Engineer: The target is a RelE/ParE family toxin from a type II toxin-antitoxin system of Oxalobacter, and the binder is a 94-residue minibinder.

The target sequence is: MPKKKKLMWTRLALNDRNELFYAHADRDEAIFTDEAIDEVAEKLVTPTETGFPGRVKGTMEAGISDQLVLVYDSTDSQIRILRILSTASLP

The starting design is: SKKTLEELLDIARNGDPNLSTEDVEKEVAEFLLDNAAEVESLARSTEDEDLLFDLKILLASAFAYADSPKGVAESDIEALERLSDVVGEPPRHQ

Computed backbone of the complex, before any changes:
């Protein structure tokens, strides 16, 4: 049986999440983005992962929006969220 | 003013309330570039999975700065990419 991995957030990733929340002028947009972050992160613990190879070898990235990605890696037991970053202009 | 590797690893795990995110990313990028050979040697020789994870965090922070509009030279980006290859390589039996 495939087992769900546990979601682990680095303190730096939690800081990224907090900074994104308070950067929004509109509180409803801040909440919407934060809920999208949570939804994407929770999906990663399922066996059907949809992320892409990340900027750092051995990491993956999952899109939150056109402007944001989760950077993570995976062990046998954990999905580890390293950062939430802006998508600079990707070619 | 300059930070040691141990200080940067602590920041990678715990953050630093006295520095902006951008300042941390810049200092991390500069440290890795200034010490690339030494960090590469450490990454190749270690079996410590926690150290390798911390190095991934440092690299993610360094690329956040290096890929920004303020950025670094392309040759410096290539140096960071070489470190990324070493850190991200699956461990060989040692």
């Amino acid at each position: 049986m495939p087992k769900k991995k546990k979601l682990m957030w680095t303190r730096l990733a939690l800081n990224d999440r907090n900074e994104l929340f308070y950067a929004h002028a509109d509180r409803d947009e801040a909440i919407f983005t934060d809920e999208a972050i949570d939804e994407v992160a929770e999906k990663l613990v399922t066996p059907t992962e949809t992320g892409f190879p990340g900027r750092v070898k051995g990491t993956m990235e999952a899109g939150i929006s056109d402007q944001l990605v989760l950077v993570y890696d995976s062990t046998d037991s954990q999905i580890r969220i390293l950062r939430i970053l802006s998508t600079a202009s990707l070619p | 003013s300059k930070k040691t590797l141990e200080e940067l690893l602590d920041i990678a795990r715990n953050g630093d309330p006295n520095l902006s995110t951008e300042d941390v990313e810049k200092e991390v990028a500069e440290f890795l570039l200034d010490n690339a050979a030494e960090v590469e040697s450490l990454a190749r020789s270690t079996e410590d999975e926690d150290l390798l994870f911390d190095l991934k965090i440092l690299l993610a922070s360094a690329f956040a700065y290096a890929d920004s509009p303020k950025g670094v030279a392309e040759s410096d980006i290539e140096a960071l990419e070489r470190l990324s290859d070493v850190v991200g390589e699956p461990p060989r039996h040692q």

What does the site look like?

Analyst: The target's strands present hydrophobic L82 and L85 among charged D73, R80 and R83. A helix contributes L12, N15 and E19, while loops supply T10 and the stretch from R55 to T59. Every structure and outcome here is a prediction, with no measurement behind it.

Engineer: What happens with G88→Q, in the binder's fourth helix?

Analyst: It is predicted to bind far worse than the start. Glycine only grazes target K57 and G58, whereas glutamine rests against them, and binder D85 gains a salt bridge to K57. The added contact doesn't help, perhaps because there is little room for a side chain beside this loop.

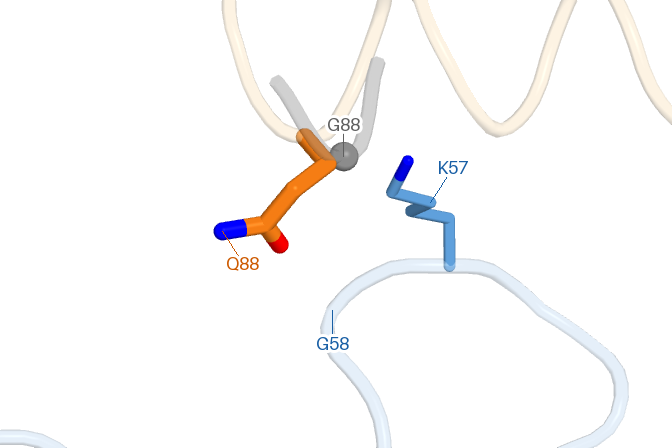
G88→Q beside target K57 and G58, with the old side chain gray, the new one orange and target residues blue. These views use one predicted model apiece and draw its polar contacts as dashes; the text follows the consensus of the predictions, so the two can differ.

Engineer: And A60→Q, in the third helix?

Analyst: The calculation disfavors it. Alanine lightly touches target V56, R83 and L85. Glutamine presses against these and V71, while binder T21 loses its hydrogen bond to target E19. A longer, polar side chain may fit poorly in this largely hydrophobic spot and shift the binder.

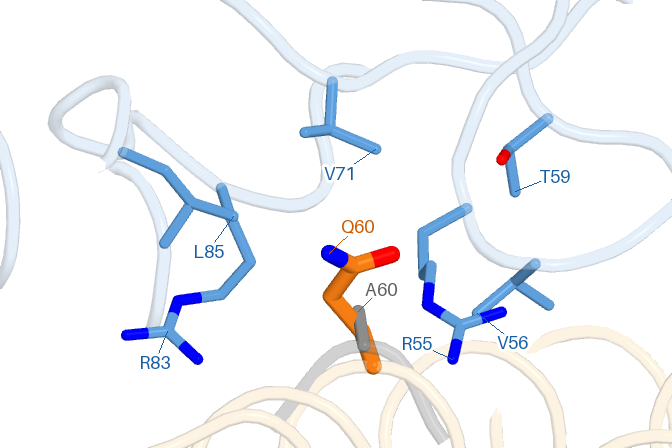
A60→Q among target R55, V56, T59, V71, R83 and L85.

Engineer: What about F53→Q, in the same helix?

Analyst: That is predicted to be very damaging. The phenylalanine lies against target T10, D73, R80 and L82, and with glutamine the binder has no reliable placement. A flat ring can cover both leucine and the carbon portions of polar side chains, which a flexible amide probably cannot match.

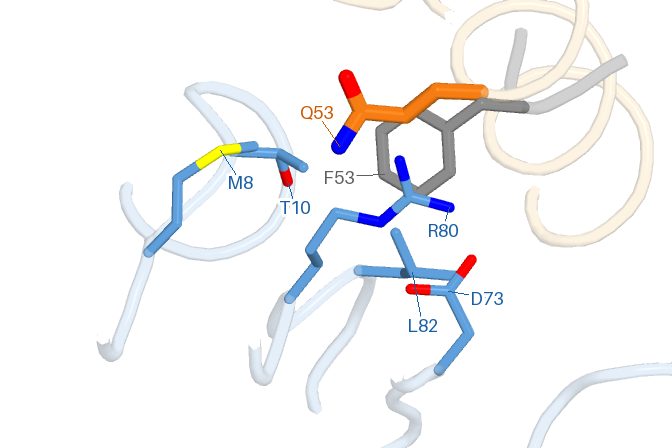
F53→Q with target M8, T10, D73, R80 and L82.

Engineer: How does F53→A fare?

Analyst: It is expected to be a much weaker binder than the start, and its position on the target is uncertain. Alanine is nonpolar, but a methyl group presumably cannot span the surface that the ring covers.

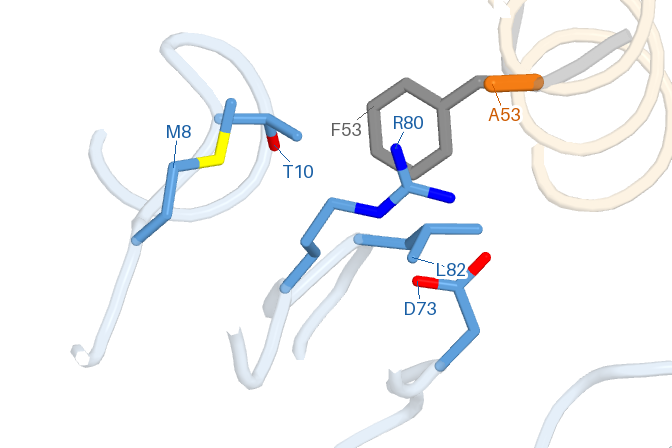
F53→A laid onto the earlier design's pose, with target M8, T10, D73, R80 and L82.

Engineer: Suppose A36→S in the second helix comes with S61→N in the third.

Analyst: The pair is predicted to bind worse. Position 36 has no lasting target contact in either form. Asparagine keeps serine's hydrogen bond to target R83, and binder N14 gains one to target R11. These contacts don't explain the decline, and neither mutation can be singled out.

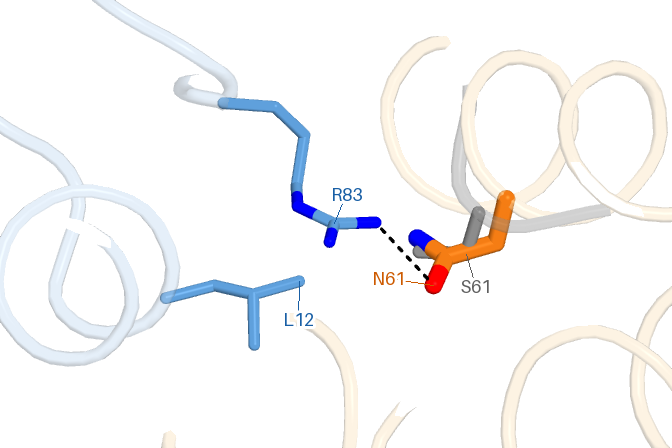
S61→N near target L12 and R83.

Engineer: What of S84→N in the fourth helix, with P91→D in the loop after it?

Analyst: They are predicted to be tolerated, with no real change, so the start remains the best design so far. Serine hydrogen-bonds to the backbone of target K57. Asparagine keeps that bond, adds one to the R55 backbone and leans on V56 and K57, while position 91 has no steady contact before or after. Burying a polar group costs interactions with water, which may cancel the gain.

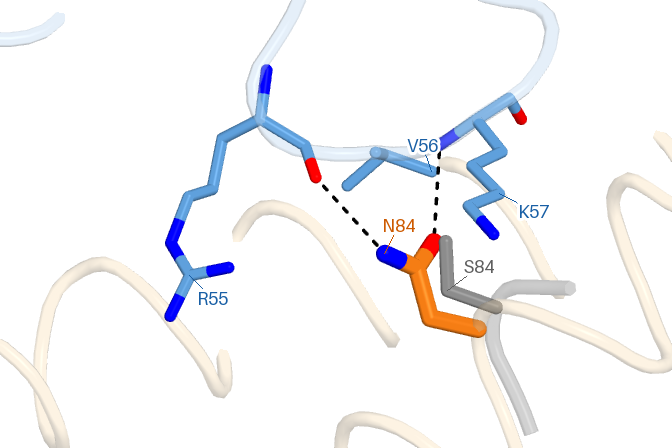
S84→N alongside target R55, V56 and K57.

Engineer: What does L59→N do in the third helix?

Analyst: It is strongly disfavored by the calculation. Both side chains sit against target V56, but leucine offers the valine a matching hydrocarbon surface, while asparagine offers an amide. That mismatch is a likely cause. Nearby contacts also shift, with binder F53 losing its contact with target D73.

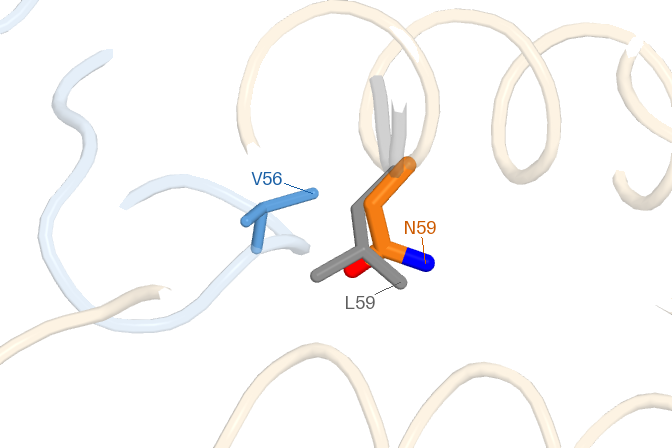
L59→N next to target V56.

Engineer: And E25→Q in the second helix together with E81→A in the fourth?

Analyst: This design is expected to be a weaker binder. Binder E25 forms a salt bridge with target R83, and binder E81 with target R55. Glutamine only brushes R83 and L85, and alanine makes no lasting contact. Leaving the arginines without these acidic partners plausibly hurts, though each mutation's share is unknown.

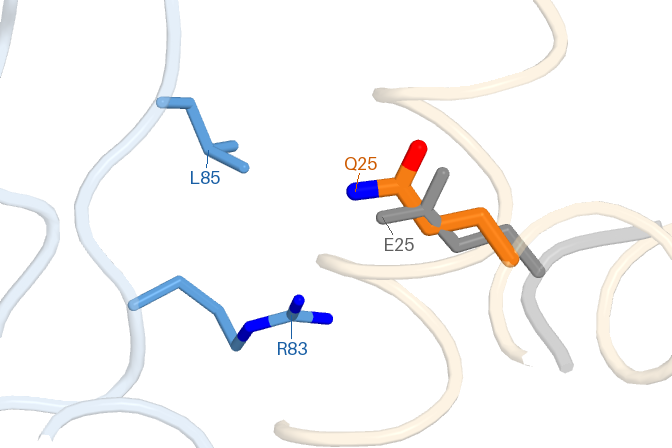
E25→Q with target R83 and L85.

Engineer: How about T21→M in the second helix, plus P90→A in the tail?

Analyst: Predicted binding is about the same, and neither is carried forward. Threonine's hydrogen bond to target E19 gives way to methionine lying against target L12 and E19, possibly an even trade. Position 90 engages nothing consistently either way, although neighboring binder E89 gains a salt bridge to target K57.

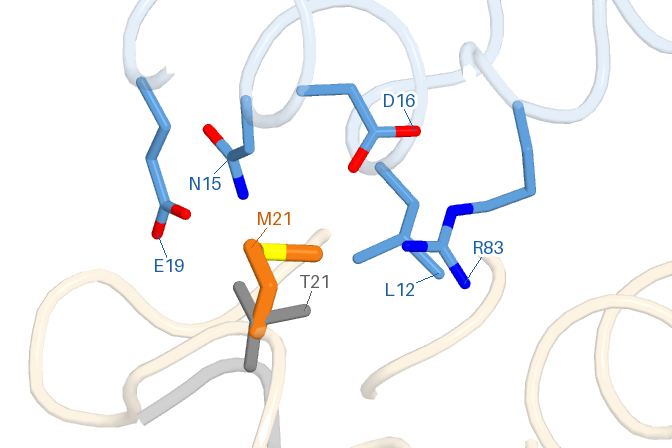
T21→M facing target L12, N15, D16, E19 and R83.

Engineer: What comes of I77→V and G88→I, both in the fourth helix?

Analyst: Together they are predicted to be very damaging. Position 77 skims target R55 as either residue. Isoleucine at 88 presses on target V56, K57 and G58, while binder F53 loses contact with target D73 and binder I57 with target L82. As with glutamine at 88, bulk beside the loop may unsettle the fit, though the valine could contribute.

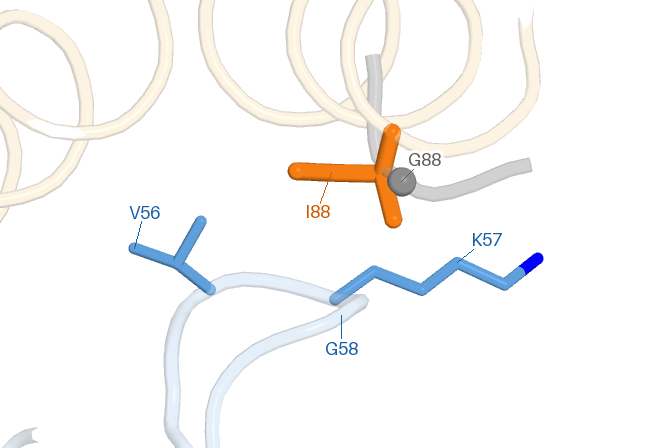
G88→I beside target V56, K57 and G58.

Engineer: What is the outcome for F53→S?

Analyst: It is predicted to bind far worse. No dependable arrangement of the complex emerges. Serine is small and polar, so it probably supplies neither the reach nor the hydrophobic surface that the ring lays over target L82 and its neighbors.

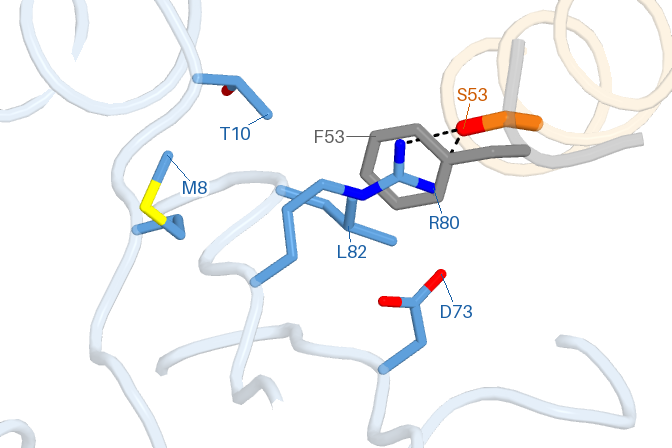
F53→S with target M8, T10, D73, R80 and L82.

Engineer: And F63→S, farther along the third helix?

Analyst: The calculation strongly disfavors it. Phenylalanine rests on target R55 and V56, which serine hardly reaches, and the salt bridge from binder E81 to R55 disappears. The ring may both cover the valine and hold the arginine in place for its acidic partner.

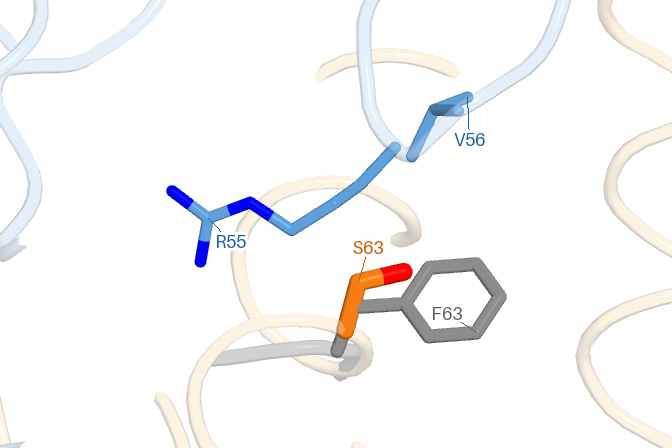
F63→S near target R55 and V56.

Engineer: Take R13→K in the first helix with L59→R in the third.

Analyst: That is expected to be a far weaker binder. Originally R13 only grazes target R11 and L12, while L59 sits on target V56. The new design cannot be placed with confidence. A charge facing valine is the likelier problem, given the result with asparagine at 59, but this pair doesn't isolate it.

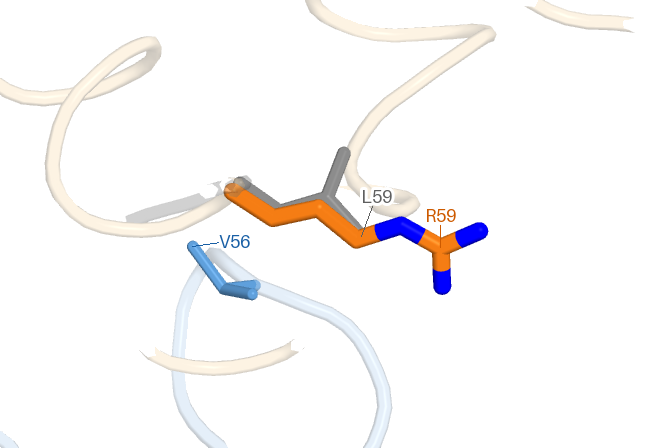
L59→R next to target V56.

Engineer: What about F53→H combined with S84→I?

Analyst: The combination is predicted to be highly damaging, and it leaves the binding geometry unresolved. Histidine is smaller and more polar than the phenylalanine covering target L82, and isoleucine lacks the hydroxyl for bonding to the target's K57 backbone. Either could matter.

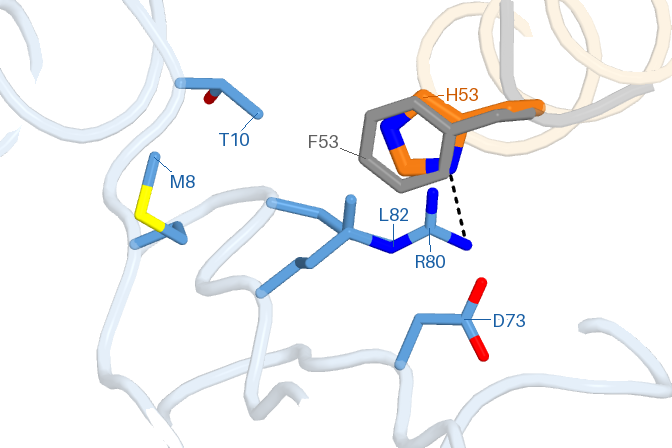
F53→H with target M8, T10, D73, R80 and L82.

Engineer: How does S61→W do, in the third helix?

Analyst: It is predicted to bind better and becomes the best design so far. Serine's hydrogen bond to target R83 is replaced by tryptophan lying against target L12 and R83. Binder K56 also settles against target T59 and L82, and binder A60 against R83. The broad indole can cover a leucine and the long arginine side chain together, which probably outweighs the lost bond.

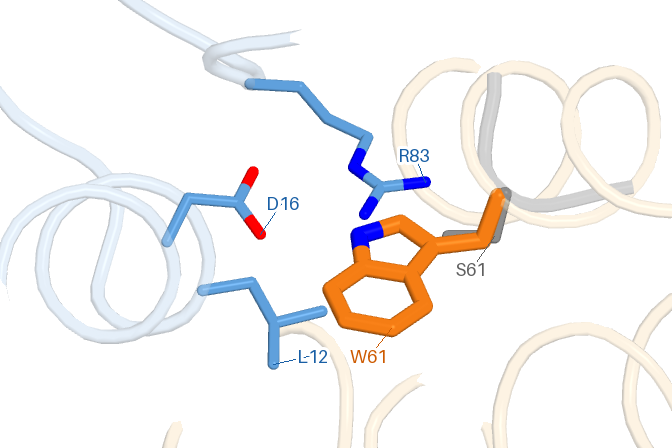
S61→W among target L12, D16 and R83.

Engineer: With W61 in place, what follows from D54→L in the third helix and P91→D in the tail?

Analyst: The pair is predicted to be advantageous, so both join W61 in the best design so far. Neither position has a steady target contact before or after, so the contacts don't explain the gain. Leucine suits a helix better than aspartate and might steady the one carrying F53, but its effect isn't separated from that of P91→D.

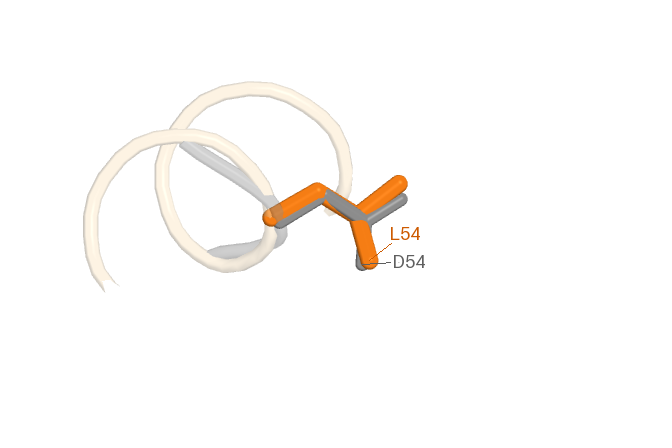
D54→L, with no target residue close enough to be drawn.

Engineer: On that design, what about V24→I and E25→D in the second helix?

Analyst: They are strongly disfavored by the calculation. Position 24 has no lasting target contact in either form, and aspartate at 25 retains the salt bridge to target R83, so the contacts leave the drop unexplained. The shorter acid might strain that pairing, or isoleucine might disturb the binder's own packing.

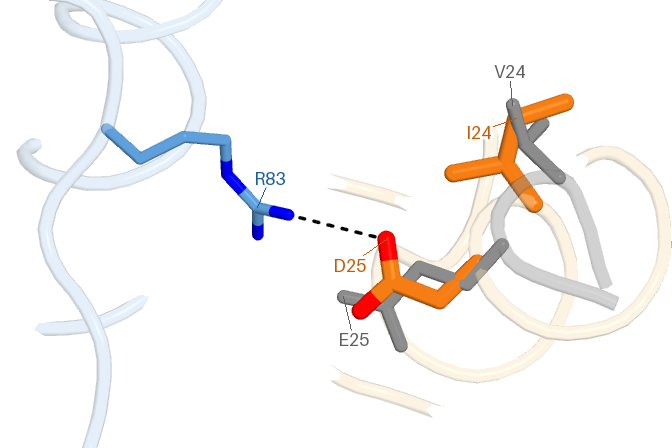
E25→D and V24→I with target R83.

Engineer: And T21→Q with S84→N?

Analyst: This is predicted to bind far worse than the best design so far. Glutamine loses threonine's hydrogen bond to target E19 and only skims D16, E19 and R83. Asparagine again bonds to the backbone of target R55 and K57, but binder K56 loses contact with target T59 and L82, and binder F63 with target V56. Since S84→N is tolerated in another design, suspicion leans toward T21→Q, although the backgrounds differ.

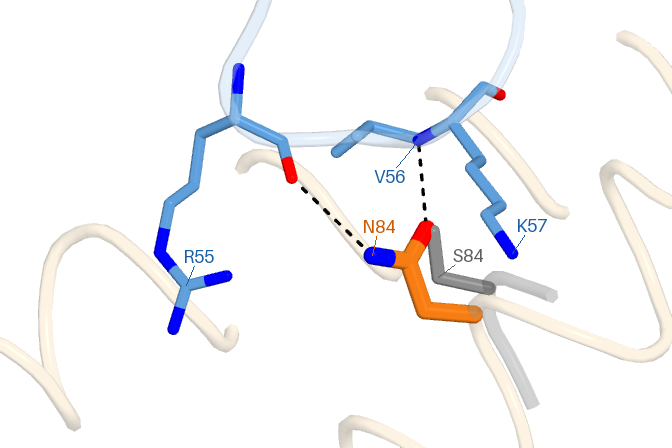
S84→N alongside target R55, V56 and K57.

Engineer: What if T21→Q comes with S68→A, in the loop after the third helix?

Analyst: A much weaker binder is expected, and neither mutation is kept. S68 has no steady target contact to lose, whereas T21 bonds to target E19, and the new complex is too uncertain to read contacts from. Both designs with glutamine at 21 fare badly, which suggests a poor fit there without isolating it.

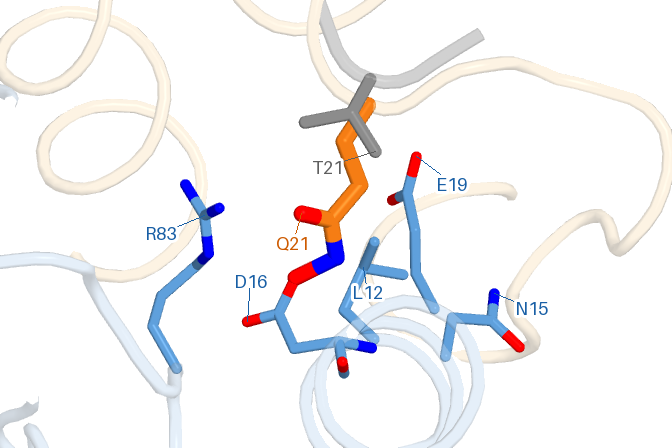
T21→Q facing target L12, N15, D16, E19 and R83.

Engineer: Which design comes out best overall?

Analyst: The one carrying S61→W, D54→L and P91→D. It is predicted to bind far better than the start, with a confidently modelled interface.

Its sequence is: SKKTLEELLDIARNGDPNLSTEDVEKEVAEFLLDNAAEVESLARSTEDEDLLFLLKILLAWAFAYADSPKGVAESDIEALERLSDVVGEPDRHQ

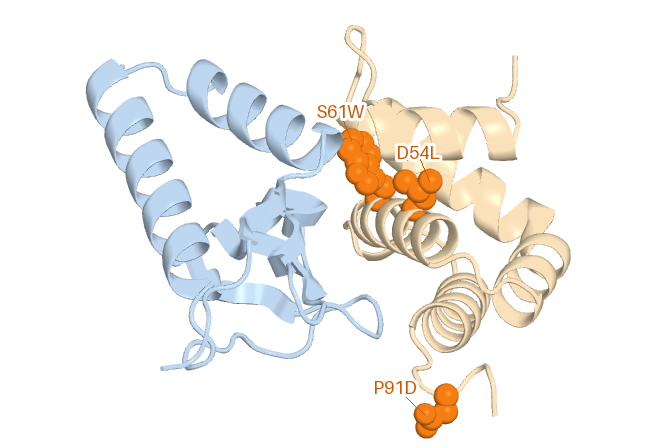
The final complex, with the target pale blue, the binder pale orange and side chains that differ from the start as orange spheres.

Engineer: So what does this target want from a binder?

Analyst: The predictions favor a hydrophobic face on the binder's third helix: F53 and I57 over target T10 and L82, L59 on V56, F63 on R55 and V56, and W61 across L12 and R83. Around it they favor complementary charges, with binder E25 meeting target R83, binder D67 and E81 meeting target R55, and binder K56 meeting target D73. Binder T21 and S84 add hydrogen bonds, though methionine at 21 and asparagine at 84 each appear in a tolerated design. Away from direct contact, L54 and D91 are favored as a pair.

The predictions argue against small or polar replacements at binder positions 53 and 63, polar ones at 59, glutamine at 60 and bulk at 88. Less certainly, since the evidence comes from paired mutations, they disfavor glutamine at 21 and altering the glutamates at 25 and 81. Extra contacts alone are a poor guide: the one single mutation predicted to help puts a broad aromatic ring against the target's leucine and arginine side chains.